# Side-chain replacements in a nanobody against a Streptomycetaceae excisionase family protein

The target was an excisionase family DNA binding protein from Streptomycetaceae.

Target sequence: MATKEQATNNEFMSPKELAELLGLPLSSVYGFNAEGTAPRRVRLGRHIRYRRADVEAWLDRHVVDGGAK

Starting nanobody, numbered sequentially along the chain: QVQLVESGGGSVQAGGSLRLSCAASGQTSSIVIAGWFRQAPGKEREGVAALPRDGSYTYYADSVKGRFTVSLDNAKNTVYLQMNSLKPEDTALYYCAATDEEDVDIGHPEDYEYWGQGTQVTVSA

Co-folded model of the target and the binder:
């Protein structure tokens, strides 16, 4: 049974899935990675993934007065 | 298959400008990101500038921001690098690279599948 059929695995998400979660275009995630403002990444061959826990911790660090960005 | 051919390298004095071109041929419709990387002697290959085909973001290394501009001509399947205010530390072999995968770190060379042969840029003091 192929694990890729569980693309919404709660533990990991792709850059595209992160963009969807945030309601942002994928280009925003490229920017986060390039500027060092992204969640921690796991590199699996030529692909990157984010752990859900790291995304949640990252979101918590970006809470600001009047609105996160 | 995709083939990438760089051109435009050469020698210039510090403060000068060069424009690199990279022509892509073959099955180019699958390419979603292209860009420029460089390697100086004794150093690891590093990202210089890159962008997705739709131009929604432009990546630049901190060391080249404000001096280099990457652009794409989709009709010609050609990516350009305009290099202004060149410094001796910009001396390196410059590579064009491309990938058909969008779930990547756009500035990271290991995420790119297709590579050109490189073109030498030498900046003298």
């Amino acid at each position: 049974m192929a694990t890729k059929e569980q693309a919404t695995n709660n533990e990991f998400m792709s850059p595209k899935e992160l963009a969807e979660l945030l309601g942002l275009p994928l280009s925003s995630v490229y920017g986060f990675n390039a500027e060092g403002t992204a969640p921690r990444r796991v590199r699996l061959g030529r692909h990157i993934r984010y752990r859900r826990a790291d995304v949640e911790a990252w979101l918590d660090r970006h809470v600001v007065d009047g609105g996160a960005k | 298959q995709v083939q990438l051919v760089e051109s435009g390298g050469g020698s210039v004095q510090a403060g000068g400008s060069l424009r690199l071109s990279c022509a892509a041929s073959g099955q180019t419709s699958s390419i979603v990101i292209a860009g420029w990387f460089r390697q100086a002697p004794g150093k690891e290959r590093e990202g210089v500038a890159a962008l997705p085909r739709d131009g929604s973001y432009t990546y630049y290394a901190d060391s080249v921001k404000g001096r280099f501009t990457v652009s794409l001509d989709n009709a010609k399947n050609t990516v350009y690098l305009q290099m202004n205010s060149l410094k001796p530390e910009d001396t390196a072999l410059y590579y064009c690279a491309a990938t058909d995968e969008e779930d990547v770190d756009i500035g990271h060379p290991e995420d790119y599948e297709y590579w050109g042969q490189g073109t030498q840029v030498t900046v003298s003091a």

All structures and binding outcomes described here were computed predictions, and none came from an assay.

## Trial 1

The S56H/Y112L variant was scored, and the predicted verdict was inconsequential. Binder S56 in CDR2 had only grazed target S27, and Y112 in CDR3 had grazed target R46, suggesting that neither contributed much. The variant could not be placed reliably, and the starting sequence remained the working design.

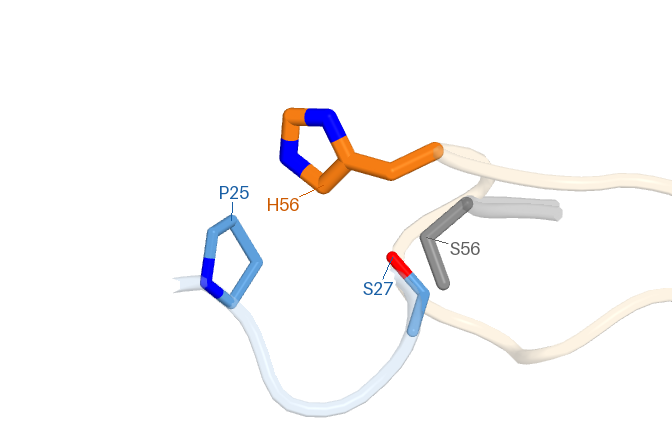
S56H near target P25 and S27, with the old side chain gray, the new one orange and target residues blue. Only one of the repeated predictions is pictured each time, with dashes for its possible hydrogen bonds; some don't hold up in repeat predictions, and the text doesn't count them.

## Trial 2

Variant Y59G, scored against the target, showed a predicted loss in affinity and was set aside. In CDR2, Y59 had rested against target A34, a small nonpolar helix residue. The variant's pose was uncertain, but glycine has no side chain to cover that surface, which plausibly explained the loss.

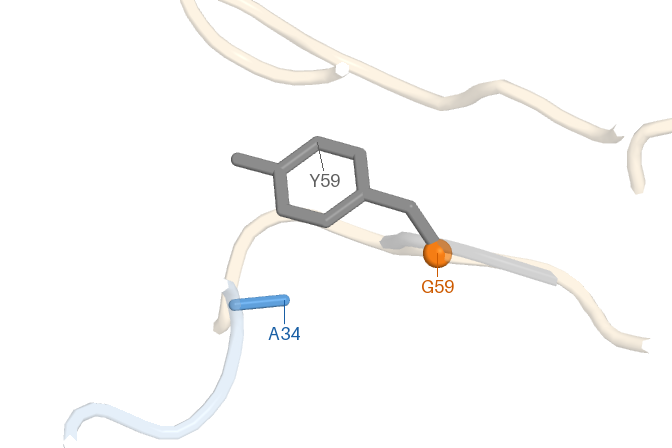
Y59G, overlaid on the earlier pose, with target A34.

## Trial 3

Carrying E101H and D103Y, the binder was expected to attach less firmly, and the pair was dropped. In CDR3, E101 had hydrogen-bonded to target H47. D103 had lain against target S14 and P15, hydrogen-bonded to the K16 backbone and paired its own backbone with that of I48. No dependable pose emerged, although exchanging these acids for rings may have disturbed the fit beside the target strand.

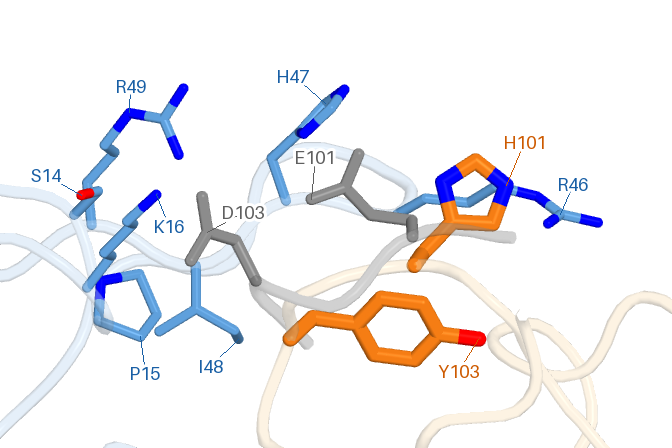
E101H and D103Y with target S14, P15, K16 and R46 to R49.

## Trial 4

With E101A and E113N in CDR3, the computed binding verdict was an improvement, and this variant became the working design. A101 gave up the glutamate's hydrogen bond to target H47, while N113 settled against target R46, which E113 had only brushed.

Binder D103 now touched and hydrogen-bonded to H47, and binder I33 met target Y30. Target K16 lost its salt bridge to E102 and its backbone hydrogen bond to D103. The loop appeared to have reseated, but neither replacement could be credited alone.

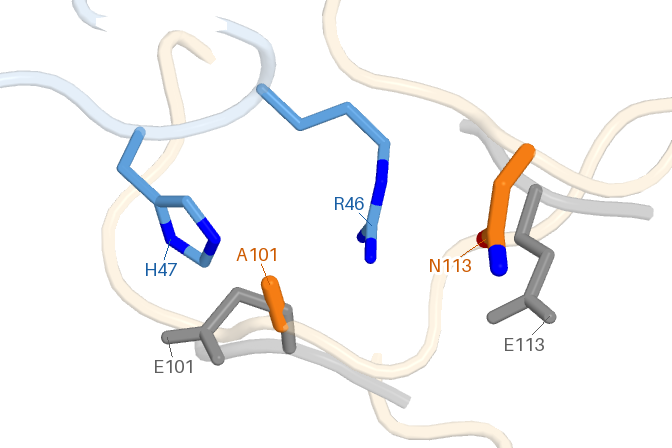
E101A and E113N with target R46 and H47.

## Trial 5

If A101I were made, predicted binding would be compromised, so alanine was retained. Isoleucine pressed against target R46 and H47, which alanine had scarcely reached. However, the D103 hydrogen bond to H47 disappeared, as did the packing of P52 on target Y30 and of D111 on R46. The branched side chain probably gained local contact by displacing its neighbours.

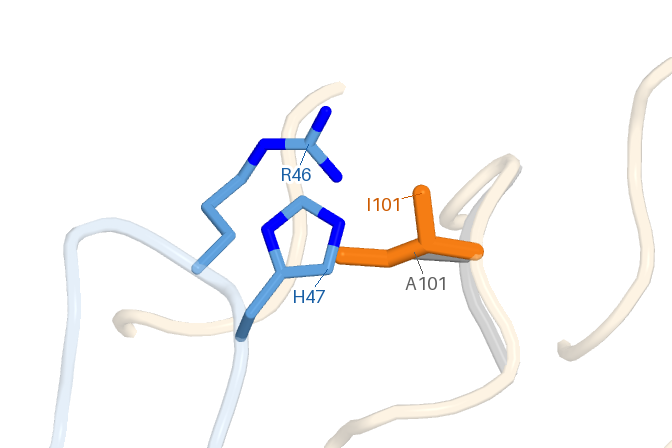
A101I with target R46 and H47.

## Trial 6

Once I106F and E110S were introduced into CDR3, the modelled binder became much weaker, and both were discarded. I106 had packed against target Y30, whereas E110 had lightly touched target R43 and R46. A bulkier ring or the loss of an acid near arginines could have been responsible, but no trustworthy pose was available to decide.

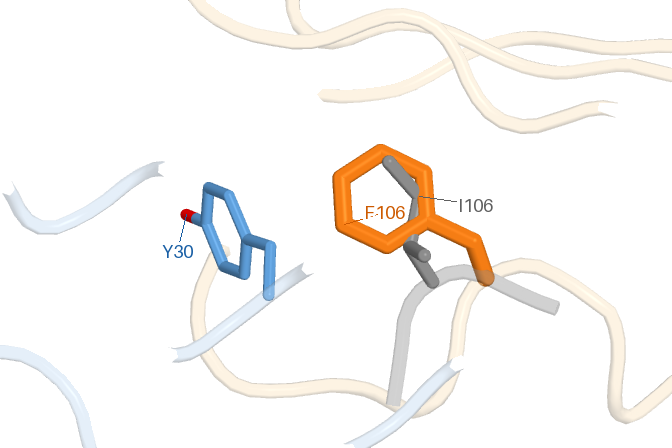
I106F with target Y30.

## Trial 7

Scoring of the Y57S/V104T variant predicted a strongly detrimental effect, leaving the working design unchanged. Y57 in CDR2 had lain across target helix residues S27, Y30 and G31, a surface too broad for serine to cover. V104 in CDR3 had only skimmed target Y30, N33, R46 and I48. Lost aromatic packing was a plausible cause, though the variant could not be positioned with confidence.

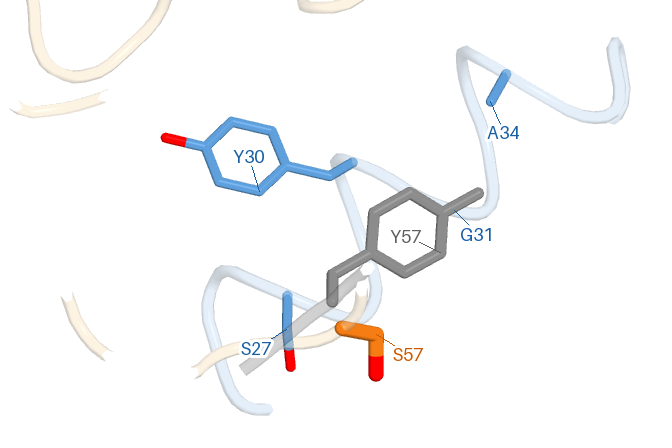
Y57S, overlaid on the earlier pose, with target S27, Y30, G31 and A34.

## Trial 8

Variant D111S showed a large predicted gain in affinity and became the working design. In CDR3, D111 had formed a salt bridge with target R43 and packed against R46, whereas serine merely brushed R46. These contacts did not explain the gain. The salt bridge was evidently dispensable, and a small neutral residue may have let the loop sit more comfortably.

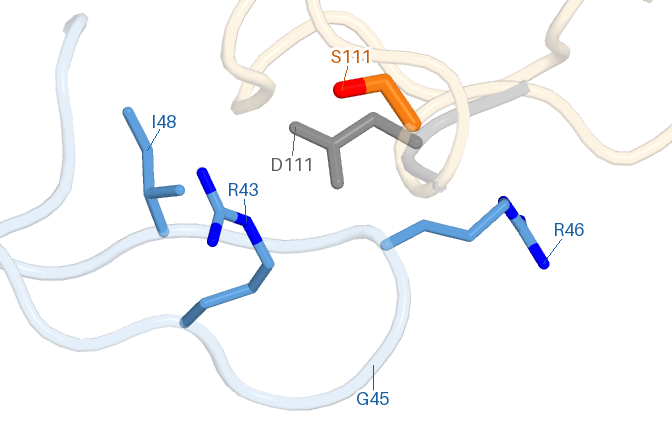
D111S with target R43, G45, R46 and I48.

## Trial 9

Carrying P52V and G107P, the binder was predicted to attach more firmly, and both were carried forward. In CDR2, valine preserved the proline's contact with target Y30. In CDR3, P107 packed against target A34, where glycine had made no stable contact, while binder E102 lost contact with target L26. Proline may have added nonpolar surface and stiffened the loop, but its effect was not isolated.

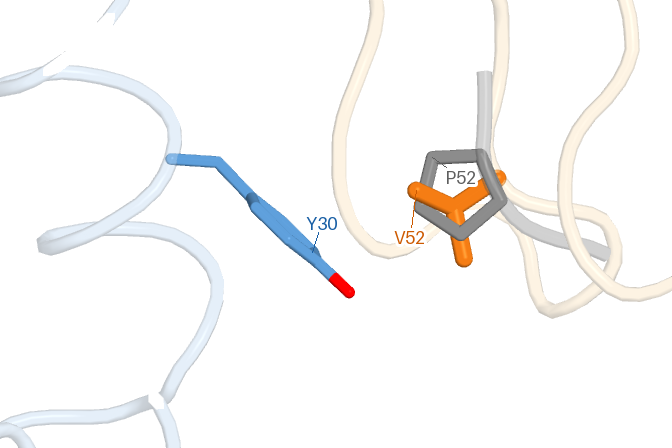
P52V with target Y30.

## Trial 10

For Y57H with S111H, the modelled binding verdict was much worse, and neither was kept. Histidine offered a smaller, more polar ring than Y57 for covering target S27, Y30 and G31. It also added bulk at binder position 111, beside target R46. Either could have mattered, and the pose remained unresolved.

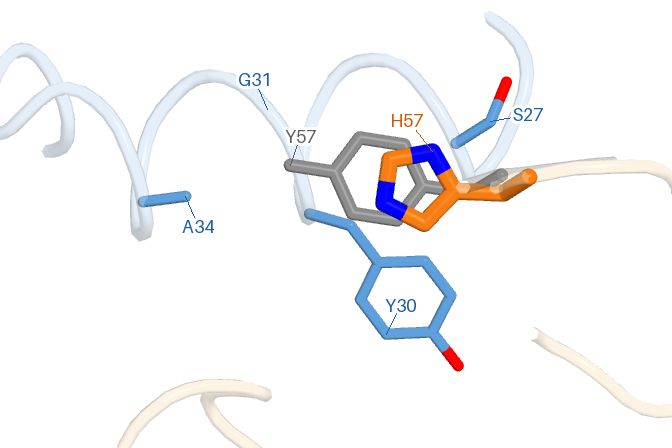
Y57H, overlaid on the earlier pose, with target S27, Y30, G31 and A34.

## Trial 11

If I33W and V104T were made, predicted binding would be severely compromised, so the working design stood. W33 in CDR1 packed against target Y30, which isoleucine had by then only grazed. T104 kept the valine's slight contacts with target R46 and I48 but lost those with P15, Y30 and N33. Binder A101 met R46, and Y57 reached target A34 as P107 left it, suggesting an unfavorable shift despite the added packing.

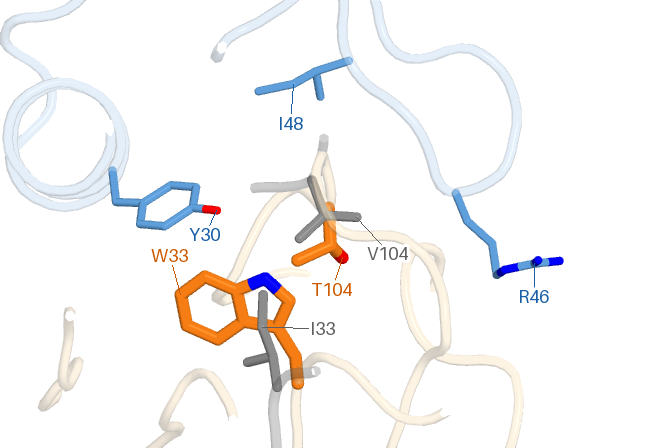
I33W and V104T with target Y30, R46 and I48.

## Trial 12

Once T99W and E102L were introduced into CDR3, the binder was predicted to be far weaker, and the pair was rejected. W99 packed against target R46 in place of the threonine's hydrogen bond. L102 kept the backbone hydrogen bond to target Y30 and added packing there, while binder Y57 gained a hydrogen bond to the Y30 backbone.

However, the salt bridge from binder D100 to R46 was lost, along with the packing of V52 on Y30 and P107 on target A34. Hydrophobic bulk seemed a poor substitute for polar partners around the arginine.

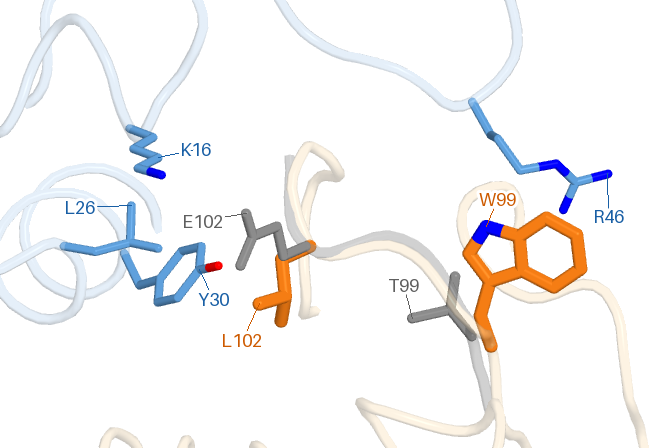
T99W and E102L with target K16, L26, Y30 and R46.

## Trial 13

The D103K/I106E variant was scored as highly detrimental to predicted binding and was not adopted. Binder D103 had been contacting target P15, hydrogen-bonding to H47 and the I48 backbone, and forming a salt bridge with R49. No reliable pose was obtained. Lysine would probably have been repelled by R49, and glutamate would have put a charge where I106 had covered target Y30.

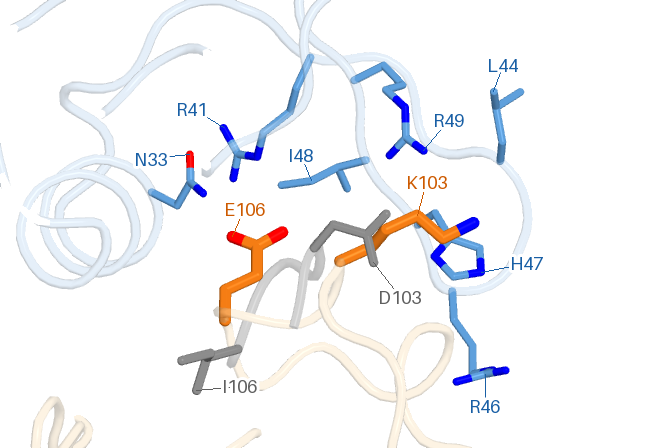
D103K and I106E, overlaid on the earlier pose, with target N33, R41, L44 and R46 to R49.

## Trial 14

Variant I106L/N113R showed a large computed loss in affinity and was set aside. Leucine still packed against target Y30. R113, like asparagine, lay against target R46, but it brought like charges together. Binder D100 lost its salt bridge to R46, and P107 left target A34. Repulsion was a likely contributor, although the leucine could not be excluded.

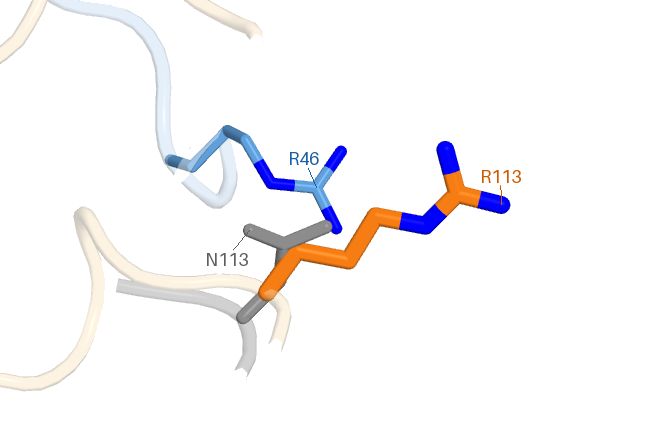
N113R with target R46.

## Trial 15

Carrying Y57L and Y59W, the binder was expected to attach far less firmly, so both CDR2 tyrosines stayed. Leucine lacked the flat ring that had covered target S27, Y30 and G31, and tryptophan enlarged the side chain facing target A34. With no credible pose, a poorer fit to the helix remained an inference.

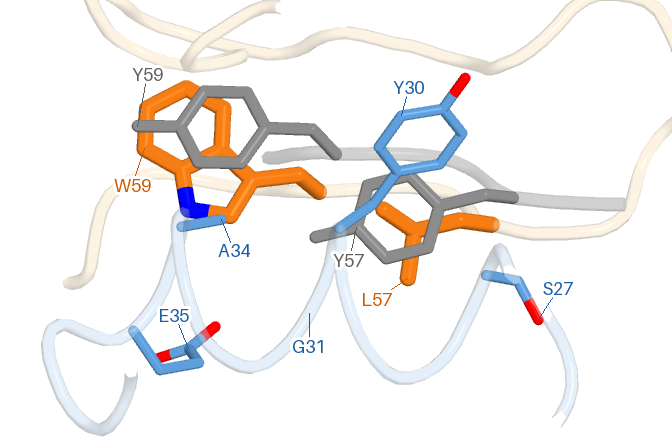
Y57L and Y59W with target S27, Y30, G31, A34 and E35.

## Trial 16

With D100Q and I106Y in CDR3, the predicted binding verdict was sharply worse, and the working design was retained. Glutamine removed the charge that had paired with target R46, while tyrosine put a larger ring where isoleucine had met target Y30. The variant's placement was uncertain, and the two effects could not be separated.

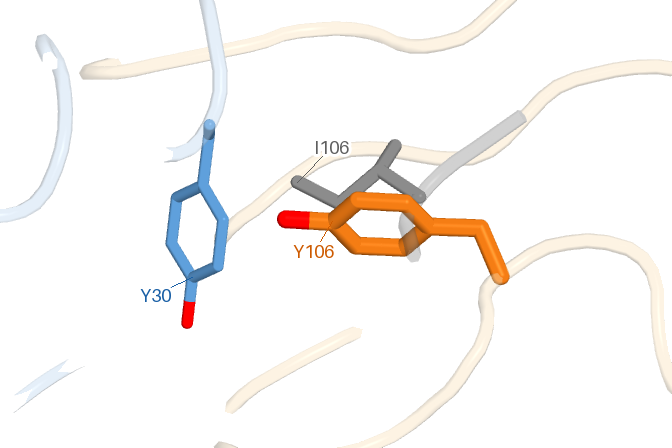
I106Y with target Y30.

## Trial 17

If D100F and Y112V were made, modelled binding would be compromised, so neither was taken forward. F100 made no lasting target contact in place of the salt bridge to target R46, which V112 only grazed, as tyrosine had. Binder V104 gained packing on R46, while P107 lost target A34. The missing charge pair offered the simplest explanation.

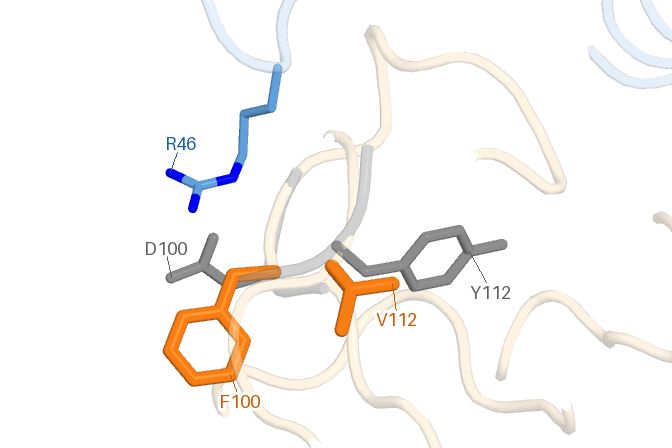
D100F and Y112V with target R46.

## Trial 18

Once Y57Q and D100F were introduced, the predicted binder became much weaker, and both were discarded. The pair removed the ring covering target S27, Y30 and G31 and the acid facing target R46. No pose could be trusted, but the result was consistent with earlier variants lacking either feature.

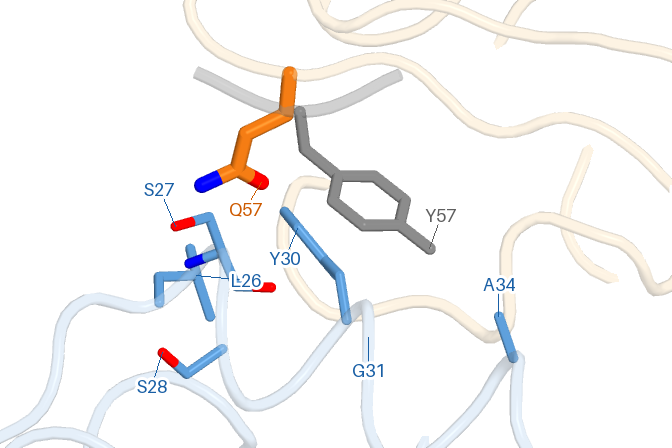
Y57Q, overlaid on the earlier pose, with target L26, S27, S28, Y30, G31 and A34.

## Final design and target preferences

The best design came from trial 9 and carried P52V, E101A, G107P, D111S and E113N. Its predicted binding was far better than that of the starting nanobody, and its interface was modelled with moderate confidence.

Final sequence: QVQLVESGGGSVQAGGSLRLSCAASGQTSSIVIAGWFRQAPGKEREGVAALVRDGSYTYYADSVKGRFTVSLDNAKNTVYLQMNSLKPEDTALYYCAATDAEDVDIPHPESYNYWGQGTQVTVSA

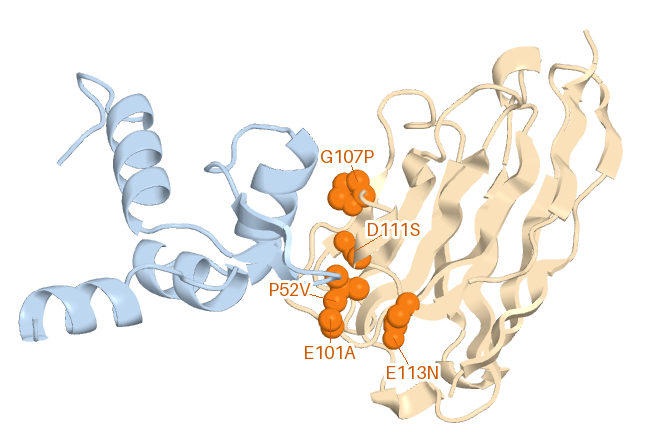
The final complex, with the target pale blue, the binder pale orange and side chains differing from the start as orange spheres.

On the target helix, the predictions favored aromatic and compact nonpolar side chains. Binder Y57 covered target S27, Y30 and G31, V52 and I106 packed against Y30, and Y59 and P107 met A34. The backbone of binder E102 also hydrogen-bonded to Y30. Every variant replacing Y57 or I106 fared much worse, although each carried a second replacement.

On the target's basic strands and loop, the predictions favored well-placed acids and polar groups. Binder D100 paired with target R46, D103 with R49, D105 with R41 and E110 with R43. Binder T99 and N113 also engaged R46, H108 hydrogen-bonded to R43, and D103 hydrogen-bonded to H47 and the I48 backbone. Not every acid helped, as alanine was preferred at binder position 101 and serine at 111.

The predictions argued against removing the CDR2 tyrosines or the acids at 100 and 103, enlarging A101, and placing positive charge near the target's arginines. They also disfavored added bulk that gained local packing at the expense of neighbouring contacts.